# Minibinder mutations against a C2 domain-containing protein

The target is a C2 domain-containing protein from Pentapetalae, possibly one domain of it.

Target sequence: MKEGILEVLIVNAEDIRHTNLIGRPAYYVILQCGTKEYRTKISPGKHKKVLWNEKFKFDFPLSEWKNLTHIKFRIMDKEFFKNNGFVGETRIHLGGIIIEGTDKGFIVVRPAPYNVVLEDDTYKGQIKIGFKFIAKVSLLRPQVLISIYS

Starting binder: GDEFKEKLREIVRAVASQARRIQEEDDPDTRRVGANNAFYELKSRLAKILRSTPDPRLSRRIRRLLAKFDGAEDDEEARLSALAAIAKIAESD

In silico complex, binder last:
């Protein structure tokens, strides 16, 4: 069975929307790809900026990666009481990453700033995200292969 | 005013700005993925506003451009050309 691992580095966000007038925003990001979801630690915001520097891995069979066209990033503020804490969203198309990473065995996409879209479909701020995709042949253990035959 | 056209311009300008920032990278894989993402962000965002368009000829032109370049994930030049062509439509009066 061939597997693919998408490694996602969430670096920071800049020029993001103010969520309240008083107090310090407490930002985190929810990453969603297929049936899997992760979230960053909560990081305090200052001057419309926030830093996470966190890495996440999504592991699916390569056959499943063909059907996974996007990864979604939702920036949340624990202290923002409107919109259930939603600040903004970034969706990134994975097709090129998956195709090239499968063909070459891996691909590295350096962290770059992507636009953030608000609930009213306007643009405010950027989130800096990097990607690495690794296509692997799974050779976990002979016992796993034997059980597949049963 | 023309709220549809203003929204179209906003989306195209934001996507183009993102694409330009990523195109400054000296890594070809990063540039190519960035161009691909810009195309699909544009396609996704415009699909929403094109459903309720007051201008069906303009919407058809845009849909044809998106369809023409659909599926070219590793063709950076095609993706940027699609973006530029739609930007020209958005900025025209």
């Amino acid at each position: 069975m061939k597997e693919g691992i998408l490694e996602v580095l969430i670096v920071n966000a800049e020029d993001i929307r103010h969520t309240n007038l008083i107090g310090r925003p407490a930002y985190y990001v929810i990453l969603q790809c297929g049936t899997k979801e992760y979230r960053t630690k909560i990081s305090p915001g200052k001057h419309k900026k926030v830093l996470w520097n966190e890495k996440f891995k999504f592991d699916f069979p390569l056959s499943e990666w063909k059907n996974l066209t996007h990864i979604k990033f939702r920036i949340m503020d624990k202290e923002f009481f409107k919109n259930n804490g939603f600040v903004g969203e970034t969706r990134i198309h994975l097709g090129g990453i998956i195709i090239e990473g499968t063909d070459k065995g891996f691909i590295v996409v350096r962290p770059a700033p992507y636009n953030v879209v608000l609930e009213d479909d306007t643009y405010k701020g950027q989130i800096k995200i990097g990607f690495k995709f690794i296509a692997k042949v799974s050779l976990l253990r002979p016992q796993v292969l034997i059980s597949i035959y049963s | 005013g023309d709220e549809f056209k203003e929204k179209l311009r906003e989306i195209v300008r934001a996507v183009a700005s993102q694409a330009r920032r990523i195109q400054e990278e000296d890594d070809p894989d990063t540039r190519r993925v960035g161009a691909n993402n810009a195309f699909y962000e544009l396609k996704s965002r415009l699909a929403k506003i094109l459903r309720s368009t007051p201008d069906p000829r303009l919407s058809r032109r845009i849909r044809r451009l998106l369809a023409k370049f659909d599926g070219a994930e590793d063709d950076e030049e095609a993706r940027l050309s699609a973006l530029a062509a739609i930007a020209k439509i958005a900025e025209s009066d």

All structures and outcomes here come from computer prediction, and none is an experimental measurement.

## N37V

Binder N37, on helix 2, lies against target I92 and hydrogen-bonds to the backbone of target H93. With valine in its place, predicted binding is about the same, and the starting design remains the current lead.

V37 keeps the I92 contact but cannot make the hydrogen bond. Elsewhere, binder D26 loses its salt bridge to target R110. In this background, nonpolar contact seems to be enough at position 37.

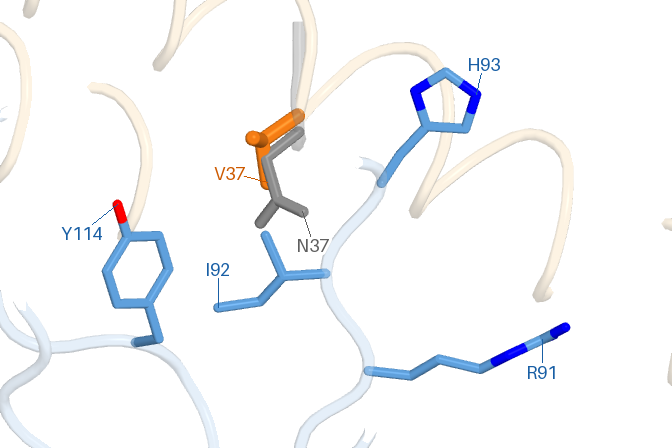
N37V beside target R91, I92, H93 and Y114, with the old side chain in gray, the new one in orange and target residues in blue. In every panel, a dashed line is a polar contact in that particular model; the text follows the consensus of the predictions, so the two can differ.

## R21H

On helix 1, binder R21 touches target P113 and Q126 and hydrogen-bonds to N115. The histidine mutant comes out behind in the prediction and is dropped.

H21 retains only P113, although binder E25 gains a salt bridge to target R110. The short, rigid ring may fit this spot less well than a flexible chain does.

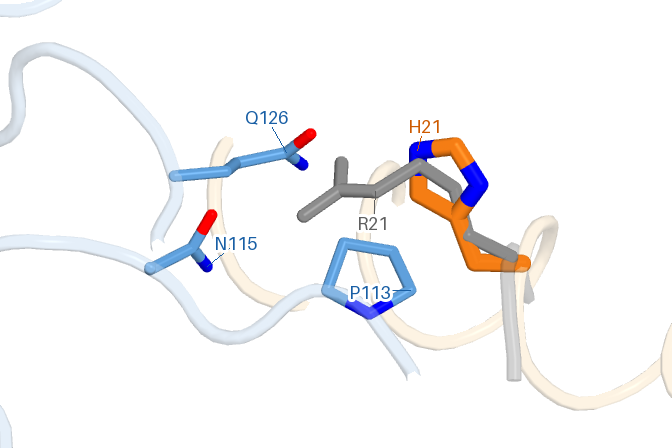
R21H with target P113, N115 and Q126.

## V33H

Binder V33, on helix 2, rests on the hydrophobic target residues I97 and V109. Changing it to histidine makes predicted binding stronger, and this mutant becomes the current lead.

H33 holds on to both residues and adds a hydrogen bond to target Y114. The ring probably suits this patch because it offers a flat face for packing and a polar nitrogen for the tyrosine hydroxyl. The gain comes despite the loss of the salt bridge between binder D26 and target R110.

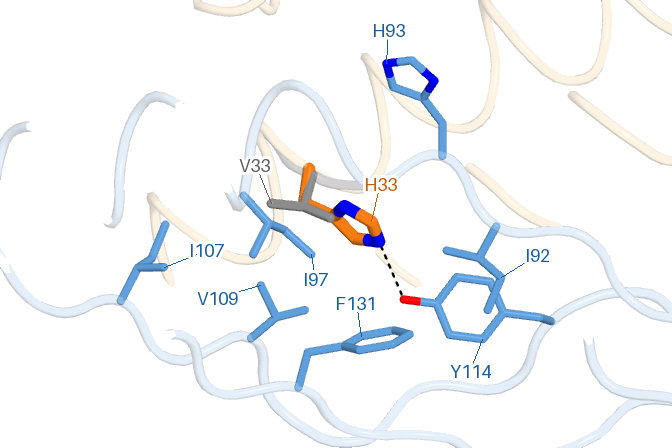
V33H among target I92, H93, I97, I107, V109, Y114 and F131.

## R45M

Binder R45, on helix 2, lies along target V117, D121 and Y123. It forms a salt bridge with D121 and hydrogen-bonds to both the D121 backbone and Y123. Methionine leaves computed binding essentially level, so the current lead keeps arginine.

M45 only grazes those residues and makes none of the polar bonds. New packing of binder H33 on target Y114, and of binder K48 on target D121, may compensate. The charge at position 45 appears dispensable, at least with a long, flexible replacement.

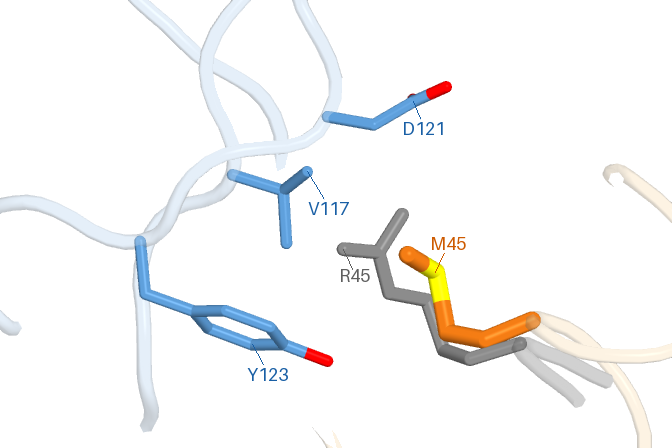
R45M with target V117, D121 and Y123.

## R21L

In the current lead, binder R21 contacts target P113 and hydrogen-bonds to N115. Predicted affinity hardly moves when it becomes leucine, and the mutation is not carried forward.

L21 stays on P113 and gives up the hydrogen bond. Histidine loses that same bond, so its loss alone is unlikely to explain the R21H result. An aliphatic chain may sit better on the proline, although the two mutants are built on different leads.

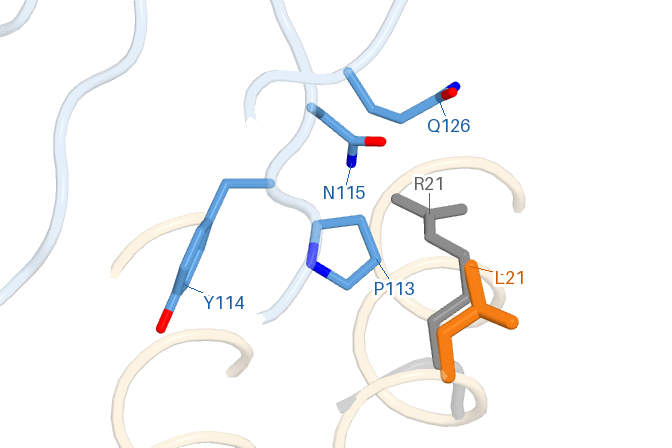
R21L beside target P113, Y114, N115 and Q126.

## Y40T

Binder Y40, on helix 2, packs against target H93. With threonine here, the modelled interface deteriorates, and the current lead is unchanged.

T40 still reaches H93, while binder E10 shifts from target Y123 to T122. A small, branched side chain probably covers the histidine less effectively than an aromatic ring.

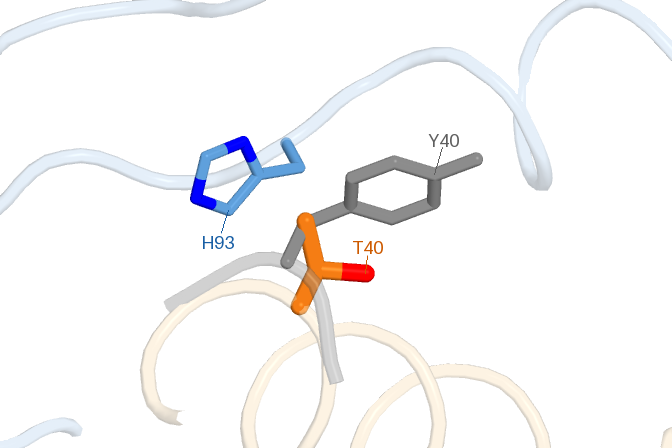
Y40T next to target H93.

## R45N

This mutation puts asparagine in place of binder R45, which contacts target V117 and bonds to D121 and Y123. Computed binding goes down, and arginine stays.

N45 is left with a faint contact to Y123. The tolerated methionine also lacks the polar bonds, so the likelier problem is reach: asparagine seems too short to extend toward V117 and D121.

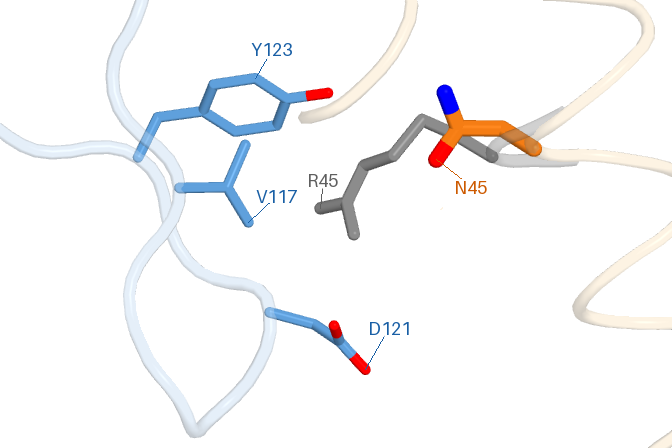
R45N with target V117, D121 and Y123.

## D27E

Binder D27, in the loop between helices 1 and 2, touches target R110 and forms a salt bridge with it. The glutamate mutant is roughly even with the current lead in the prediction and is set aside.

E27 remains against R110, but the salt bridge is gone. This suggests that the exact geometry of the charge pair matters little here.

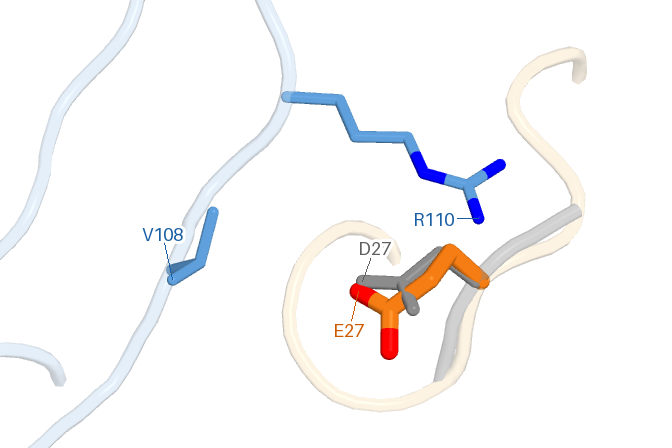
D27E near target V108 and R110.

## Y40H

Binder Y40, whose ring leans on target H93, is changed to histidine. Predicted affinity rises, and the current lead now carries both V33H and Y40H.

H40 keeps the packing and adds a hydrogen bond to H93. Binder E73, in a loop, also gains contact with target G95. Taken with the threonine result, this suggests that the position benefits from a ring, especially one able to hydrogen-bond with the target histidine.

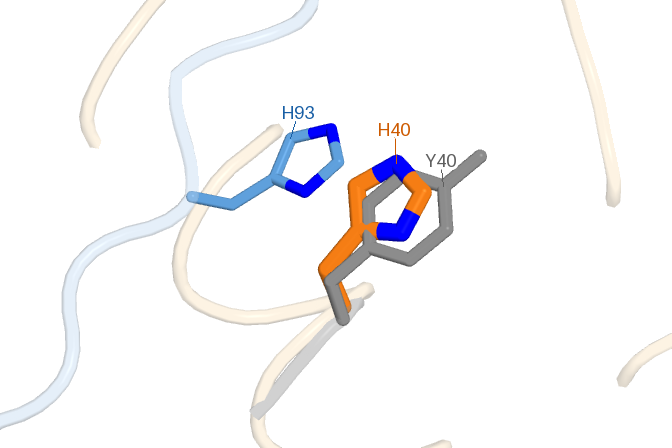
Y40H next to target H93.

## N36E

Binder N36, on helix 2, makes only glancing contact with target H93 and G96. When it becomes glutamate, predicted binding is much weaker, and the mutation is discarded.

E36 itself makes closer contact, packing on H93 and hydrogen-bonding to it and to the G96 backbone. However, binder E73 loses its hydrogen bond to target H93 and its contacts with G95 and I99. The new carboxylate may compete with E73 and repel it, or be costly to bury. Extra bonds at one residue need not help the interface as a whole.

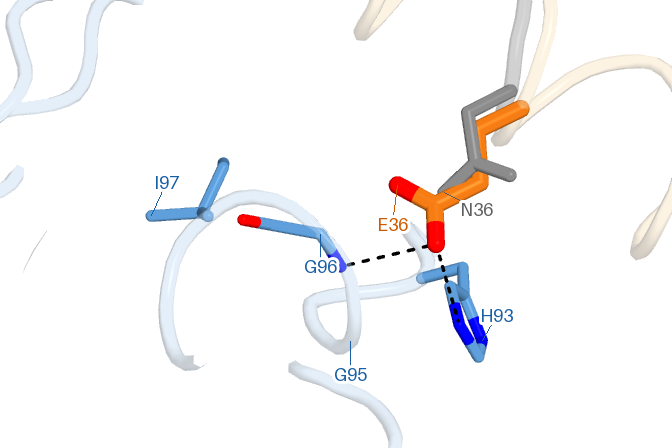
N36E with target H93, G95, G96 and I97.

## K7R

Binder K7, on helix 1, hydrogen-bonds to the backbone of target D121. Arginine makes no appreciable difference to computed binding, so lysine is retained.

R7 preserves the bond and adds some packing on D121. Either long, basic side chain appears able to serve this target loop.

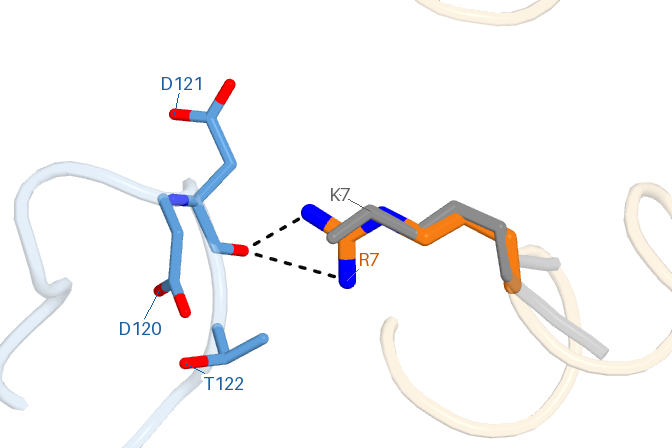
K7R beside target D120, D121 and T122.

## A14G

On helix 1, binder A14 touches target Y123, and its backbone hydrogen-bonds to target N115. Predicted affinity falls with glycine, and the current lead keeps alanine.

G14 maintains the backbone bond but has no methyl group to place against Y123. Binder R45 also loses its salt bridge to target D121, and binder E73 leaves target G95 and I99. The missing packing and glycine's tendency to loosen a helix could both contribute.

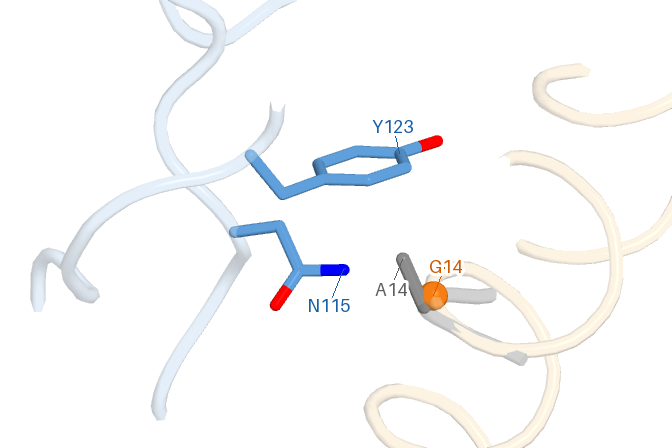
A14G with target N115 and Y123.

## S17T

Binder S17, on helix 1, has no consistent contact with the target. Swapping it for threonine leaves the modelled interface about as good as before, and the mutation is not kept.

T17 makes no stable contact either. Binder R21 loses its hydrogen bond to target N115, which agrees with R21L in suggesting that this bond contributes little.

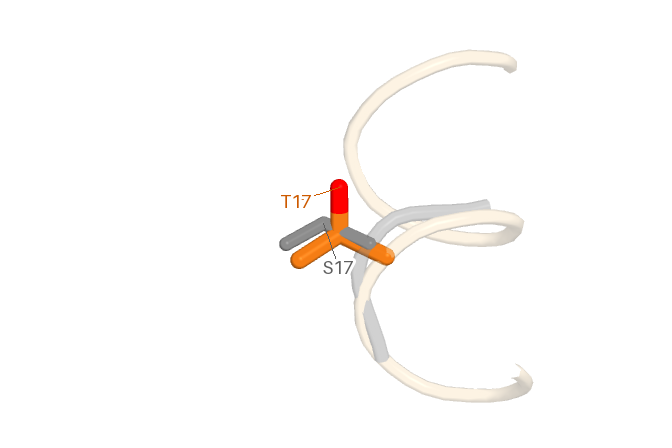
S17T, with no target residue close enough to be drawn.

## R45V

Valine replaces binder R45, which in the current lead still packs on target V117 and Y123 and bonds to D121 and Y123. Computed binding goes down sharply, and the mutant is dropped.

V45 merely brushes Y123. The disturbance spreads: binder K7 loses its bond to the target D121 backbone, and binder H40 and E73 lose theirs to target H93. Valine is short and branches close to the backbone, which helices disfavor. Although the leads differ, the methionine, asparagine and valine results together suggest that length matters more than charge here.

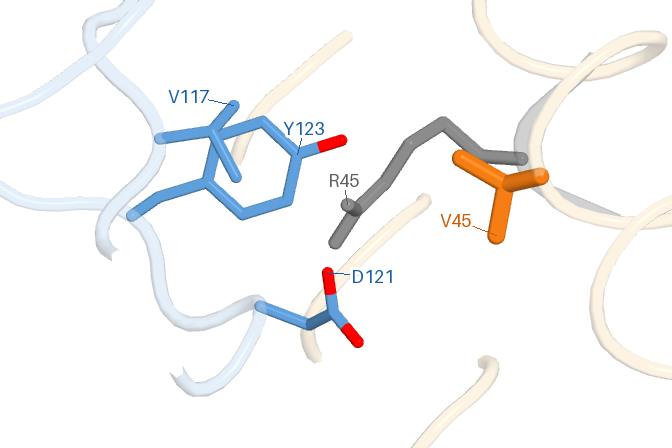
R45V with target V117, D121 and Y123.

## N37V with H33 and H40 present

The valine mutation is now made in the current lead, where binder N37 still touches target I92 and hydrogen-bonds to the H93 backbone. This mutant comes out far behind in the prediction, and asparagine stays.

No reliable bound arrangement emerges, so there are no new contacts to interpret. The same mutation is neutral in the starting design. Position 37 lies about a helical turn from each new histidine, and these may make the fit more dependent on asparagine's shape or hydrogen bond. Tolerance in one background evidently does not guarantee it in another.

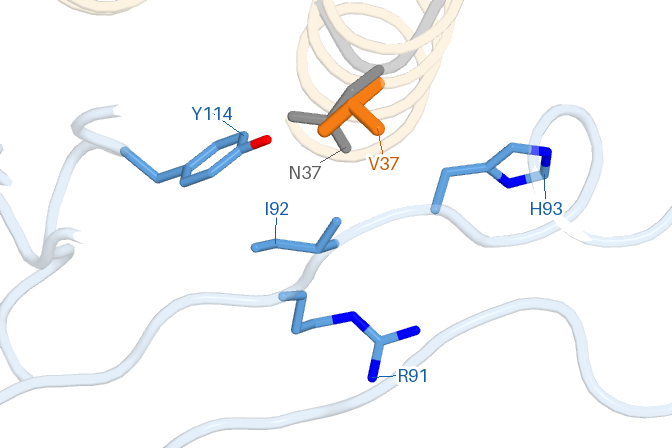
N37V laid onto the earlier design's pose, with target R91, I92, H93 and Y114.

## E41K

Binder E41, on helix 2, hydrogen-bonds to target Y123. Reversing its charge with lysine makes the modelled interface deteriorate severely, and the current lead stands.

The prediction cannot place this mutant on the target with confidence, so the cause is uncertain. Lysine cannot accept a hydrogen bond from the tyrosine hydroxyl, and its positive charge would sit one turn from binder R45, where repulsion is plausible.

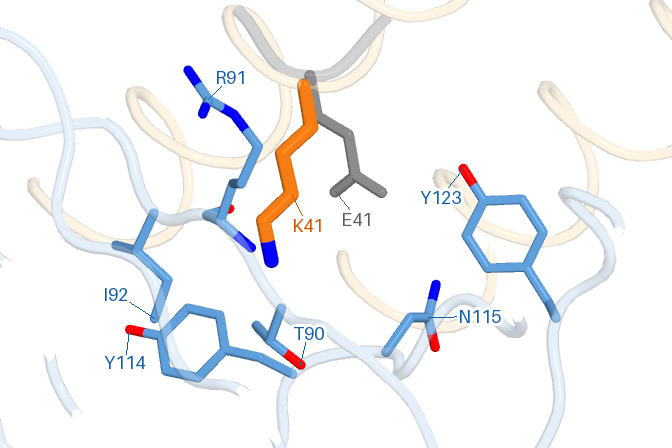
E41K laid onto the earlier design's pose, with target T90, R91, I92, Y114, N115 and Y123.

## Q18D

Binder Q18, on helix 1, lies across target Y114 and N115 and hydrogen-bonds to the N115 backbone. With aspartate, predicted affinity falls steeply, and glutamine is retained.

D18 still hydrogen-bonds to N115 but loses the backbone bond and the packing. Binder E73 also loses contact with target H93 and G95. Aspartate is shorter, is charged and lacks glutamine's amide donor, so it probably fits poorly against this target strand.

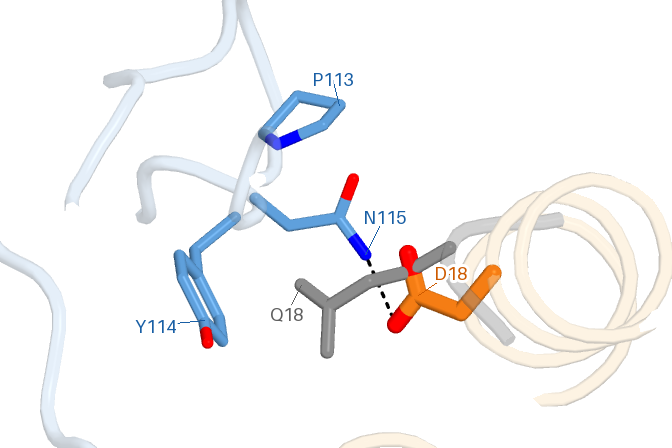
Q18D beside target P113, Y114 and N115.

## The final design and what the target favors

The best design overall carries V33H and Y40H. It comes out ahead of the starting binder in the prediction, with a confidently modelled interface.

Final binder: GDEFKEKLREIVRAVASQARRIQEEDDPDTRRHGANNAFHELKSRLAKILRSTPDPRLSRRIRRLLAKFDGAEDDEEARLSALAAIAKIAESD

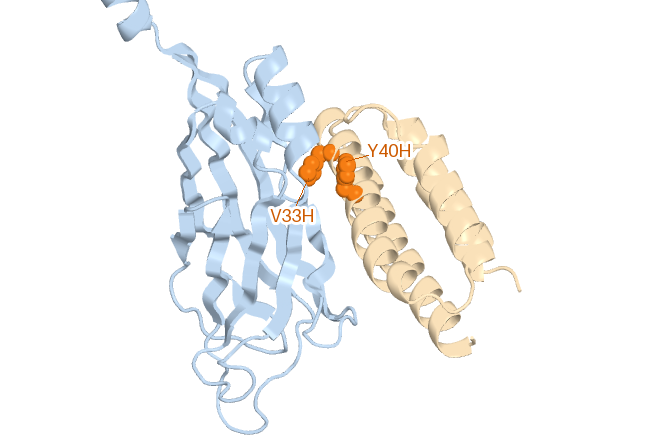
The final complex, with the target in pale blue, the binder in pale orange and the side chains that differ from the start as orange spheres.

The predictions favor rings that can both pack and hydrogen-bond on binder helix 2: histidine at position 33 for target I97, V109 and Y114, and histidine at 40 for target H93. Alongside these, they favor binder N37 for the target H93 backbone and binder E41 for target Y123. Position 45 appears to need a long side chain, such as arginine or methionine, reaching toward target V117, D121 and Y123.

On helix 1, the predictions favor glutamine at position 18 against target Y114 and N115, and alanine at 14 against target Y123. There is more freedom at binder positions 7 (lysine or arginine), 17 (serine or threonine) and 21 (arginine or leucine), and at loop position 27 (aspartate or glutamate).

Predicted binding suffers most from glutamate at binder position 36, aspartate at 18, lysine at 41, valine at 45, and valine at 37 once both histidines are present. Glycine at 14, histidine at 21, threonine at 40 and asparagine at 45 are also disfavored. Several weaker mutants disturb the contacts of binder E73 around target H93, G95 and I99, so these may be worth preserving, although E73 itself is untested.